Tuning a minibinder against TsaE

The target is the tRNA threonylcarbamoyladenosine biosynthesis protein TsaE from Candidatus Colwellbacteria.

Target sequence: MRMISNSPRTTAAIARVLAKEVFKAKSLVVLGLVGELGAGKTTFIKAFIKGLGSKKKVTSPTFIILRRLPLNAKRDIYHIDAYRVKSKDLLQLGLKEVMTRRNIVLVEWAERVKKVLPKNTIWLKLEHGNNKNERYITINRR

Starting binder sequence: MTFDEVDKIADESLKDLSPEEYEKEYQRLLKKVFRENGPSPEEREELQIRFQVKVAMYEIGFYD

Predicted starting complex, target first:
């Protein structure tokens, strides 16, 4: 199913609502974000993390590949930016330890590291639409 | 009734329906909740987003 967003506010609302559904999960959730630069992946992730109820400020650090954000006693949020890395690099950073329990793992540029992501990864594709503020958001599980 | 309460009722009452049946019954639930006052434009947008996300997540087997 493709969702259409006509503003950053609507994109953030979609992210927040998706976060509430993902929060219900009883096991590991991996979300792979796919899209060109400027498609809104970082904006989506910020709103998603806020929708999970994290009080921590979310920055977009260009040199941090993997960031841990504690959510509660049983769950962590992990934010991975795979723009400049290969699958081997993530394994060396401890990706297998991240992919456990009820963690929520957000992977930007996830197509670059698809080989090390779980088969049940949820794929989020963000595409530019027909005008400046329009985005197409597709959720699937290839 | 709040959006969260609507979602809870839908999760409990509609969980075993096909995507098409879920859509139909969710719309009936919304009409029941907003019958007297109707949703504002902002409320309608929020409900549409909630519906679209739930259907998408259902279609990928997230709730299985």
């Amino acid at each position: 199913m493709r969702m259409i967003s006509n503003s950053p506010r609507t994109t953030a609302a979609i992210a927040r609502v998706l976060a509430k559904e993902v929060f219900k999960a009883k096991s590991l959730v991996v979300l792979g974000l796919v899209g060109e630069l400027g498609a809104g992946k970082t904006t989506f992730i910020k709103a998603f993390i806020k929708g999970l109820g994290s009080k921590k400020k979310v920055t977009s650090p260009t040199f941090i590949i993997l960031r841990r954000l504690p959510l509660n006693a049983k769950r962590d949020i992990y934010h991975i930016d795979a723009y400049r890395v290969k699958s081997k690099d993530l394994l060396q950073l401890g990706l297998k330890e991240v992919m456990t329990r009820r963690n929520i793992v957000l992977v930007e540029w996830a197509e670059r590291v698809k080989k090390v992501l779980p088969k049940n990864t949820i794929w989020l594709k963000l595409e530019h639409g027909n005008n400046k503020n329009e985005r197409y958001i597709t959720i699937n599980r290839r | 009734m709040t959006f969260d309460e609507v979602d809870k009722i839908a999760d409990e009452s509609l969980k075993d329906l096909s995507p098409e049946e879920y859509e139909k019954e969710y719309q009936r639930l919304l009409k029941k909740v907003f019958r007297e006052n109707g949703p504002s434009p902002e409320e309608r947008e929020e409900l549409q987003i909630r519906f679209q996300v739930k259907v998408a997540m259902y279609e990928i087997g997230f709730y299985d």

All structures and outcomes here are computed predictions that have not been checked by experiment.

1. M57→E. The binder's M57, on helix 3, rests against the target's L18 and I139. Predicted binding is far weaker than for the starting design, our reference until something beats it. The model cannot place the new binder reliably, probably because burying a charge among hydrophobic side chains is costly.

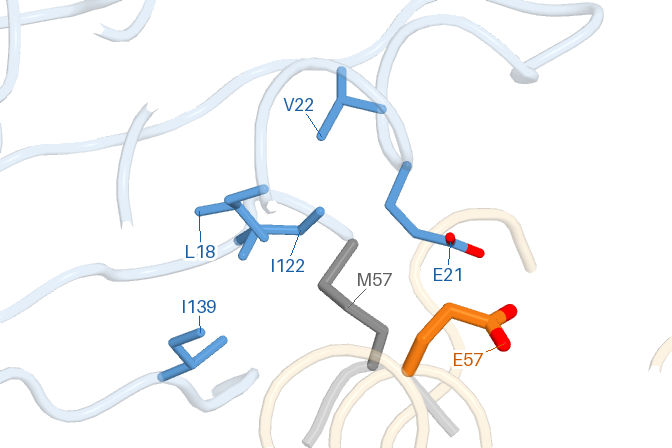
M57→E, with the old side chain in gray, the new one in orange, and target residues including L18 and I139 in blue. Only one of the repeated predictions is pictured each time, with dashes for its possible hydrogen bonds; a bond that most other predictions lack is treated as absent in the text.

2. V53→D. One turn back along the helix, V53 nestles against the target's M3, V17 and L18. The swap is expected to reduce affinity sharply. No dependable binding mode emerges, and the likely cause is similar: aspartate would have to shed its water for a greasy surface that offers nothing in return.

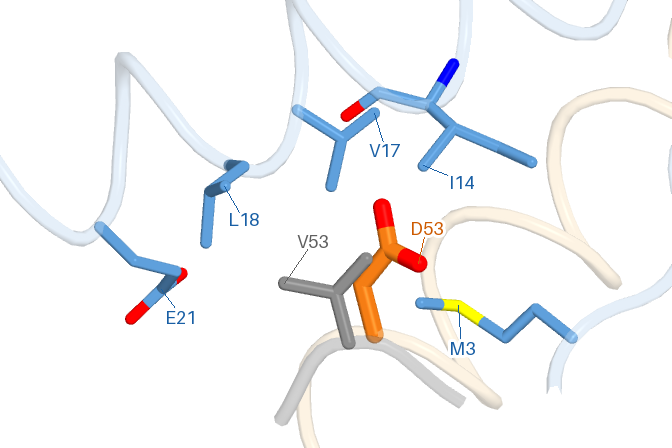
V53→D, laid onto the reference's pose, near target residues M3, V17 and L18.

3. K54→I. The binder's K54 leans on the target's E21 and forms a salt bridge with it, though the target's positive K24 is also close. This design scores below the reference. Isoleucine still touches E21 but cannot pair with its charge, which suggests that the bridge outweighs any repulsion from K24.

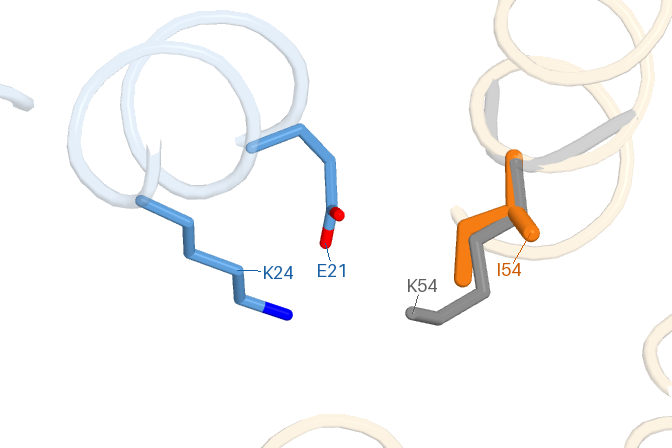
K54→I beside target residues E21 and K24.

4. E59→D. Near the end of helix 3, E59 only grazes the target's M1. Predicted binding is essentially unchanged, and the reference stays. The shorter aspartate makes no lasting contact, but there seems to be little to lose here.

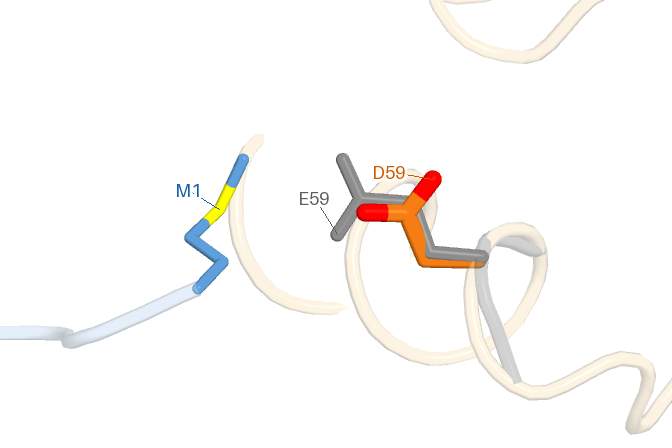
E59→D near the target's M1.

5. R50→K. The binder's R50 lies against the target's V17, close to the like charges of target residues R16 and K20. The result is expected to be a stronger binder and becomes the reference. Lysine keeps the V17 contact and, though still positive, no longer sits close to those charges. Reduced repulsion may explain the gain, which comes even as the binder's D11 loses its salt bridge to the target's K24.

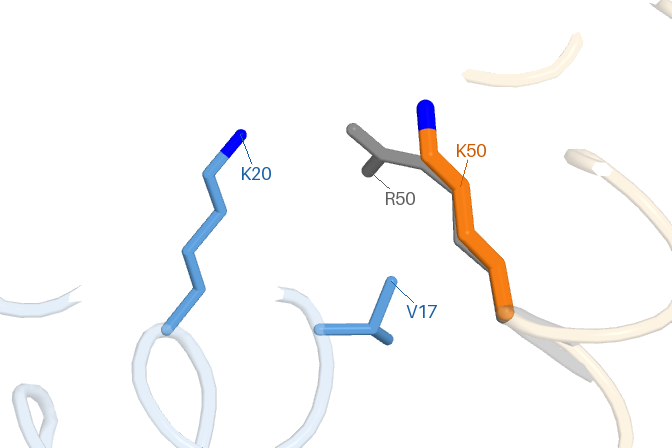
R50→K with target residues V17 and K20.

6. Y63→F. In the binder's tail, Y63 forms a hydrogen bond with the target's E21. The design scores about level with the reference and is not kept. Lacking the hydroxyl, phenylalanine merely brushes E21. Either the bond is worth little, or nearby repacking of the binder's M57 and F62 makes up for it.

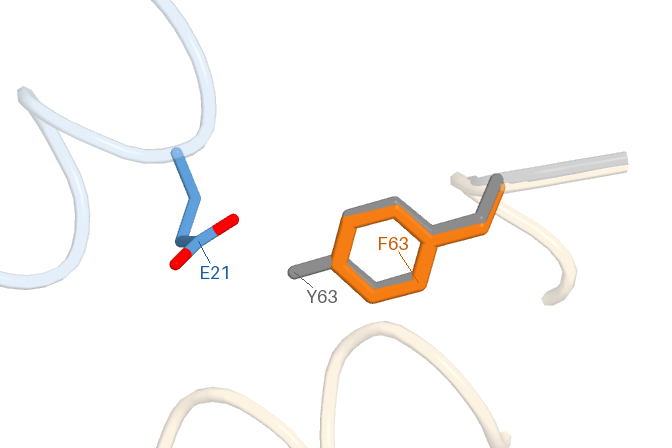
Y63→F next to the target's E21.

7. Q52→F + A56→Y + E59→L. All three sit by the target's N-terminus: Q52 touches its M1 and M3, A56 touches its M1 and I139, and E59, in this reference, hydrogen-bonds to the M1 backbone. Together the swaps are expected to reduce affinity. Both new rings reach the target's R2, and Y56 bonds to the backbone of M1 and R2. However, L59 has no stable partner, and the binder's M57 comes off I139. Those losses may outweigh the additions, though no single swap can be blamed.

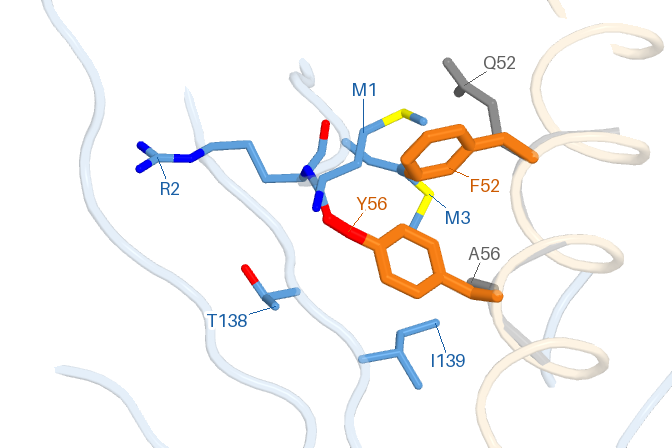
Q52→F and A56→Y among target residues M1, R2, M3 and I139.

8. E23→M + I60→V + F62→W. E23, on helix 2, hardly reaches the target's M1. I60 fits against the target's I122, I139, N140 and R141, and F62 against its E21, V22, A25 and I122. This design scores far below the reference, and its placement on the target is uncertain. Shrinking one well-packed side chain while enlarging another plausibly spoils the fit, but the effects cannot be separated.

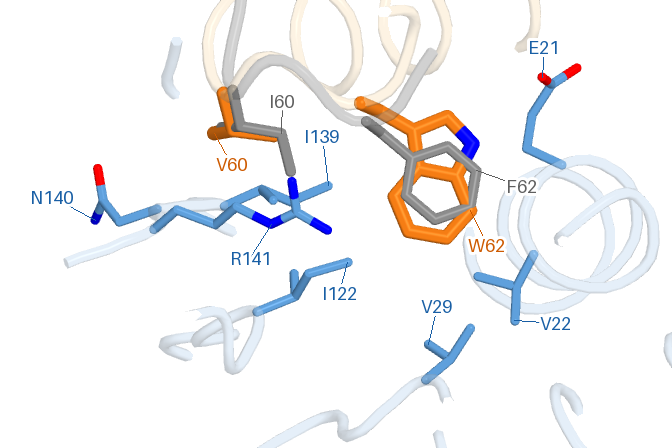
I60→V and F62→W with target residues including V22, I122 and I139.

9. V53→G. This swap removes the side chain that meets the target's M3, V17 and L18. Predicted binding is weaker. Glycine only skims those residues, and the binder's A56 and M57 lose touch with the target's I139. Taken with the larger drop for aspartate, this suggests that the site needs nonpolar bulk and tolerates a gap better than a charge. Glycine may also loosen the helix.

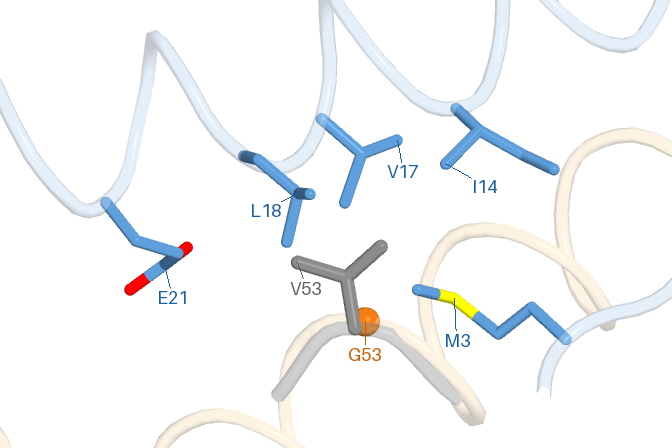
V53→G facing target residues M3, V17 and L18.

10. I49→P. The binder's I49 sits on A13, I14 and V17 of a target helix. Expected affinity hardly moves, so isoleucine stays. Proline holds on to A13 and I14 but not V17, while the binder's E46 gains a salt bridge to the target's R16. Proline usually disrupts helices, and the contacts do not fully explain why it is tolerated, though being compact and nonpolar may help.

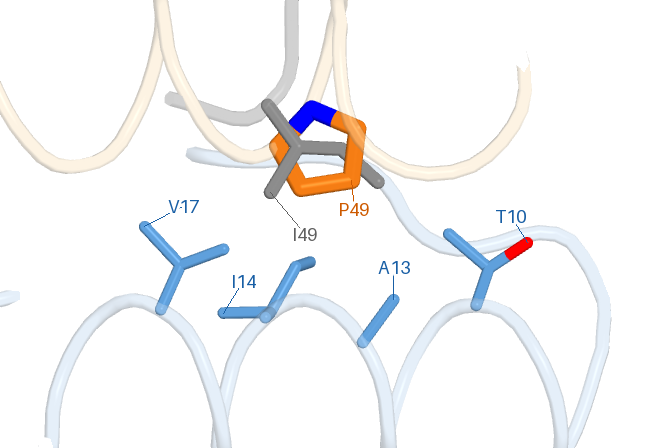
I49→P against target residues A13, I14 and V17.

11. I49→W. Tryptophan now replaces the isoleucine on the target's A13, I14 and V17. This is expected to be a much weaker binder, and the model finds no convincing way to dock it. Given the proline result, the large ring is probably too bulky for the space between the helices.

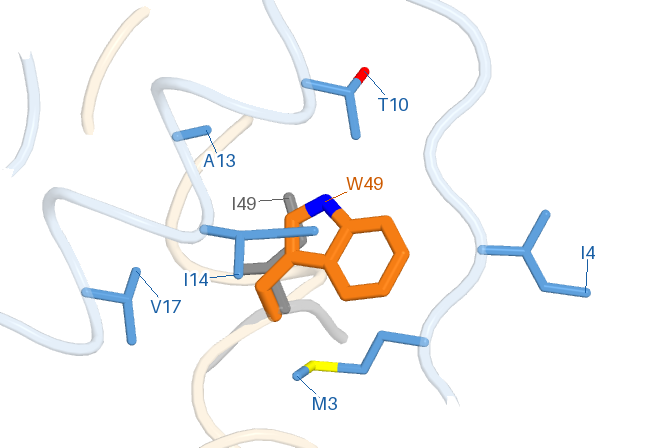
I49→W with target residues including T10, A13, I14 and V17.

12. I49→T + V55→W + F62→E. I49 covers that same patch, V55 touches the target's M1, and F62 lies among its E21, V22, A25 and I122. Predicted binding is far weaker, with no trustworthy bound structure to inspect. A glutamate in a largely nonpolar site beside the negative E21 is a reasonable suspect, although either of the other swaps could contribute.

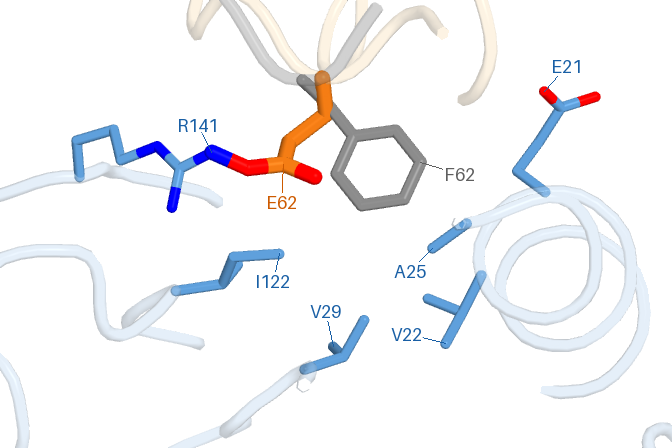
F62→E amid target residues E21, V22, A25 and I122.

13. E45→T. Early in helix 3, E45 accepts a hydrogen bond from the target's T10. The design roughly ties with the reference and is set aside. Threonine makes no persistent contact, so this bond at the edge of the interface appears dispensable, perhaps because water can replace it.

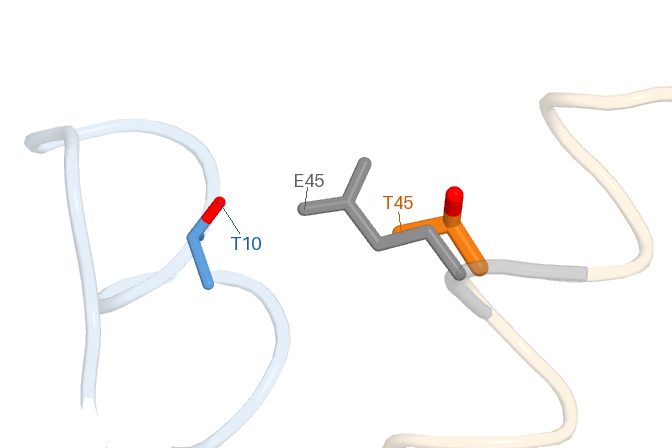
E45→T near the target's T10.

14. A56→S. The binder's small A56 touches the target's M1 and I139. The swap is expected to enhance affinity and joins R50→K in the reference. Serine retains only the I139 contact. Elsewhere, the binder's K54 settles back against the target's E21, and its V53 leaves the target's M3. No new hydrogen bond to the target appears, and the contacts offer no clear reason for the gain.

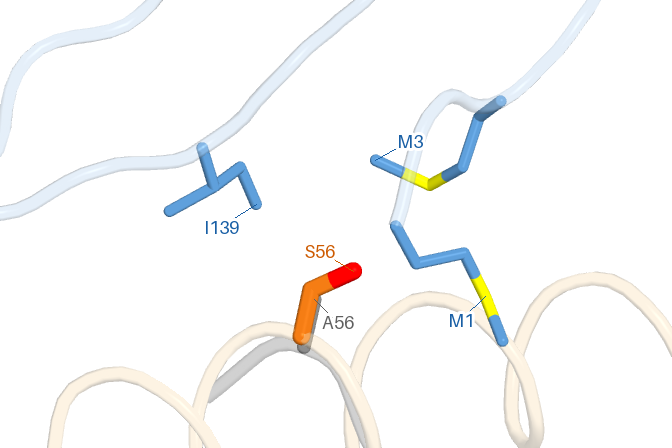
A56→S beside target residues M1, M3 and I139.

15. F34→I + Q52→E + E59→K. F34, on helix 2, has no regular contact with the target, Q52 lies on the target's M1 and M3, and E59 bonds to the M1 backbone. This design scores above the reference and replaces it. I34 stays off the interface, E52 keeps the same neighbors, K59 gives up the bond, and the binder's F62 now also reaches the target's V29. A better charge arrangement or subtle repacking could be responsible, but the credit belongs to the whole set.

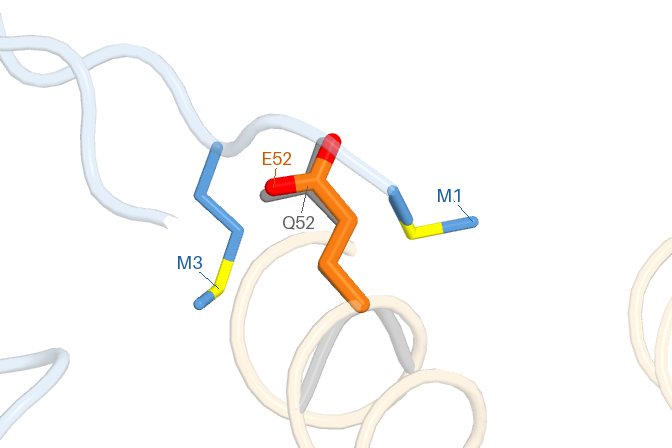
Q52→E with target residues M1 and M3.

16. K50→L + G61→W + Y63→H. In this reference, K50 is only in light contact with the target's V17, as G61 is with its R141, while Y63 hydrogen-bonds to its E21. Predicted binding is weaker. L50 spreads over the target's A13, I14 and V17, W61 lands on its A25 and I122, and H63 lets go of E21. The binder also shifts, and its E45 loses both the salt bridge to the target's R9 and the bond to T10. The added packing may come at the expense of the overall fit.

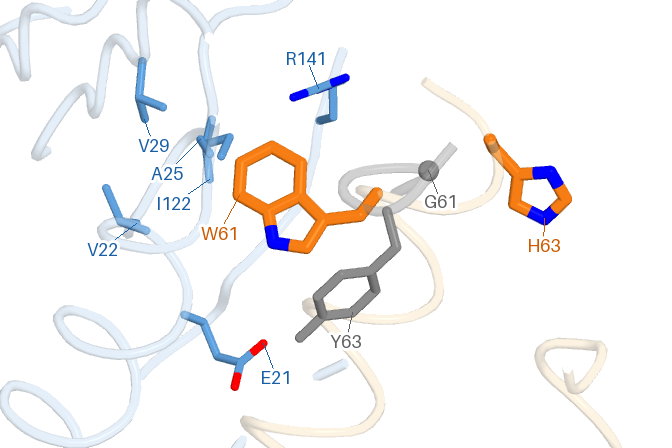
G61→W and Y63→H near target residues E21, A25, I122 and R141.

The best overall is design 15, which carries F34→I + R50→K + Q52→E + A56→S + E59→K. Its interface is modelled with confidence, and it is expected to be a far stronger binder than the starting design.

Final binder sequence: MTFDEVDKIADESLKDLSPEEYEKEYQRLLKKVIRENGPSPEEREELQIKFEVKVSMYKIGFYD

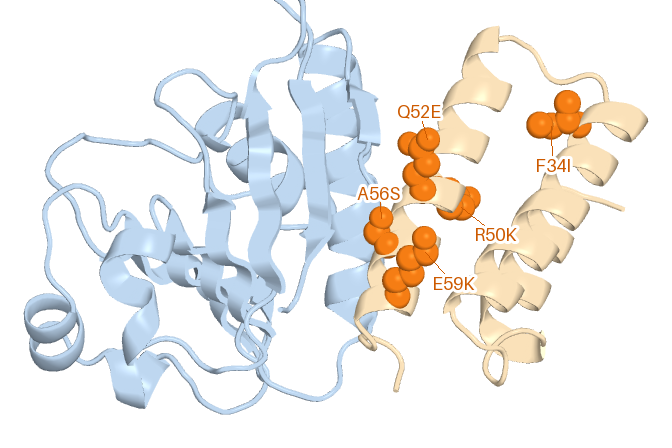
The final complex, with the target in pale blue, the binder in pale orange, and side chains that differ from the start as orange spheres.

For this target, the predictions favor a helix and tail that lay a nonpolar stripe, made of I49, V53, M57, I60 and F62, across the target's I14, V17, L18, V22, I122 and I139. On the binder, position 49 suits a compact hydrophobic side chain, while 53 and 57 do best with the nonpolar valine and methionine. I60 and F62 look worth keeping, though that evidence comes only from combined swaps.

Around the stripe, the predictions prefer lysine to arginine at 50, lysine at 54 facing the target's E21, and a small serine at 56, with I34, E52 and K59 favored as a group. The hydrogen bonds from binder positions 45 and 63 seem optional. The modelled results argue against acidic residues at 53 or 57, glycine at 53, tryptophan at 49, and piling large rings onto the rim, where new contacts do not translate into stronger predicted binding.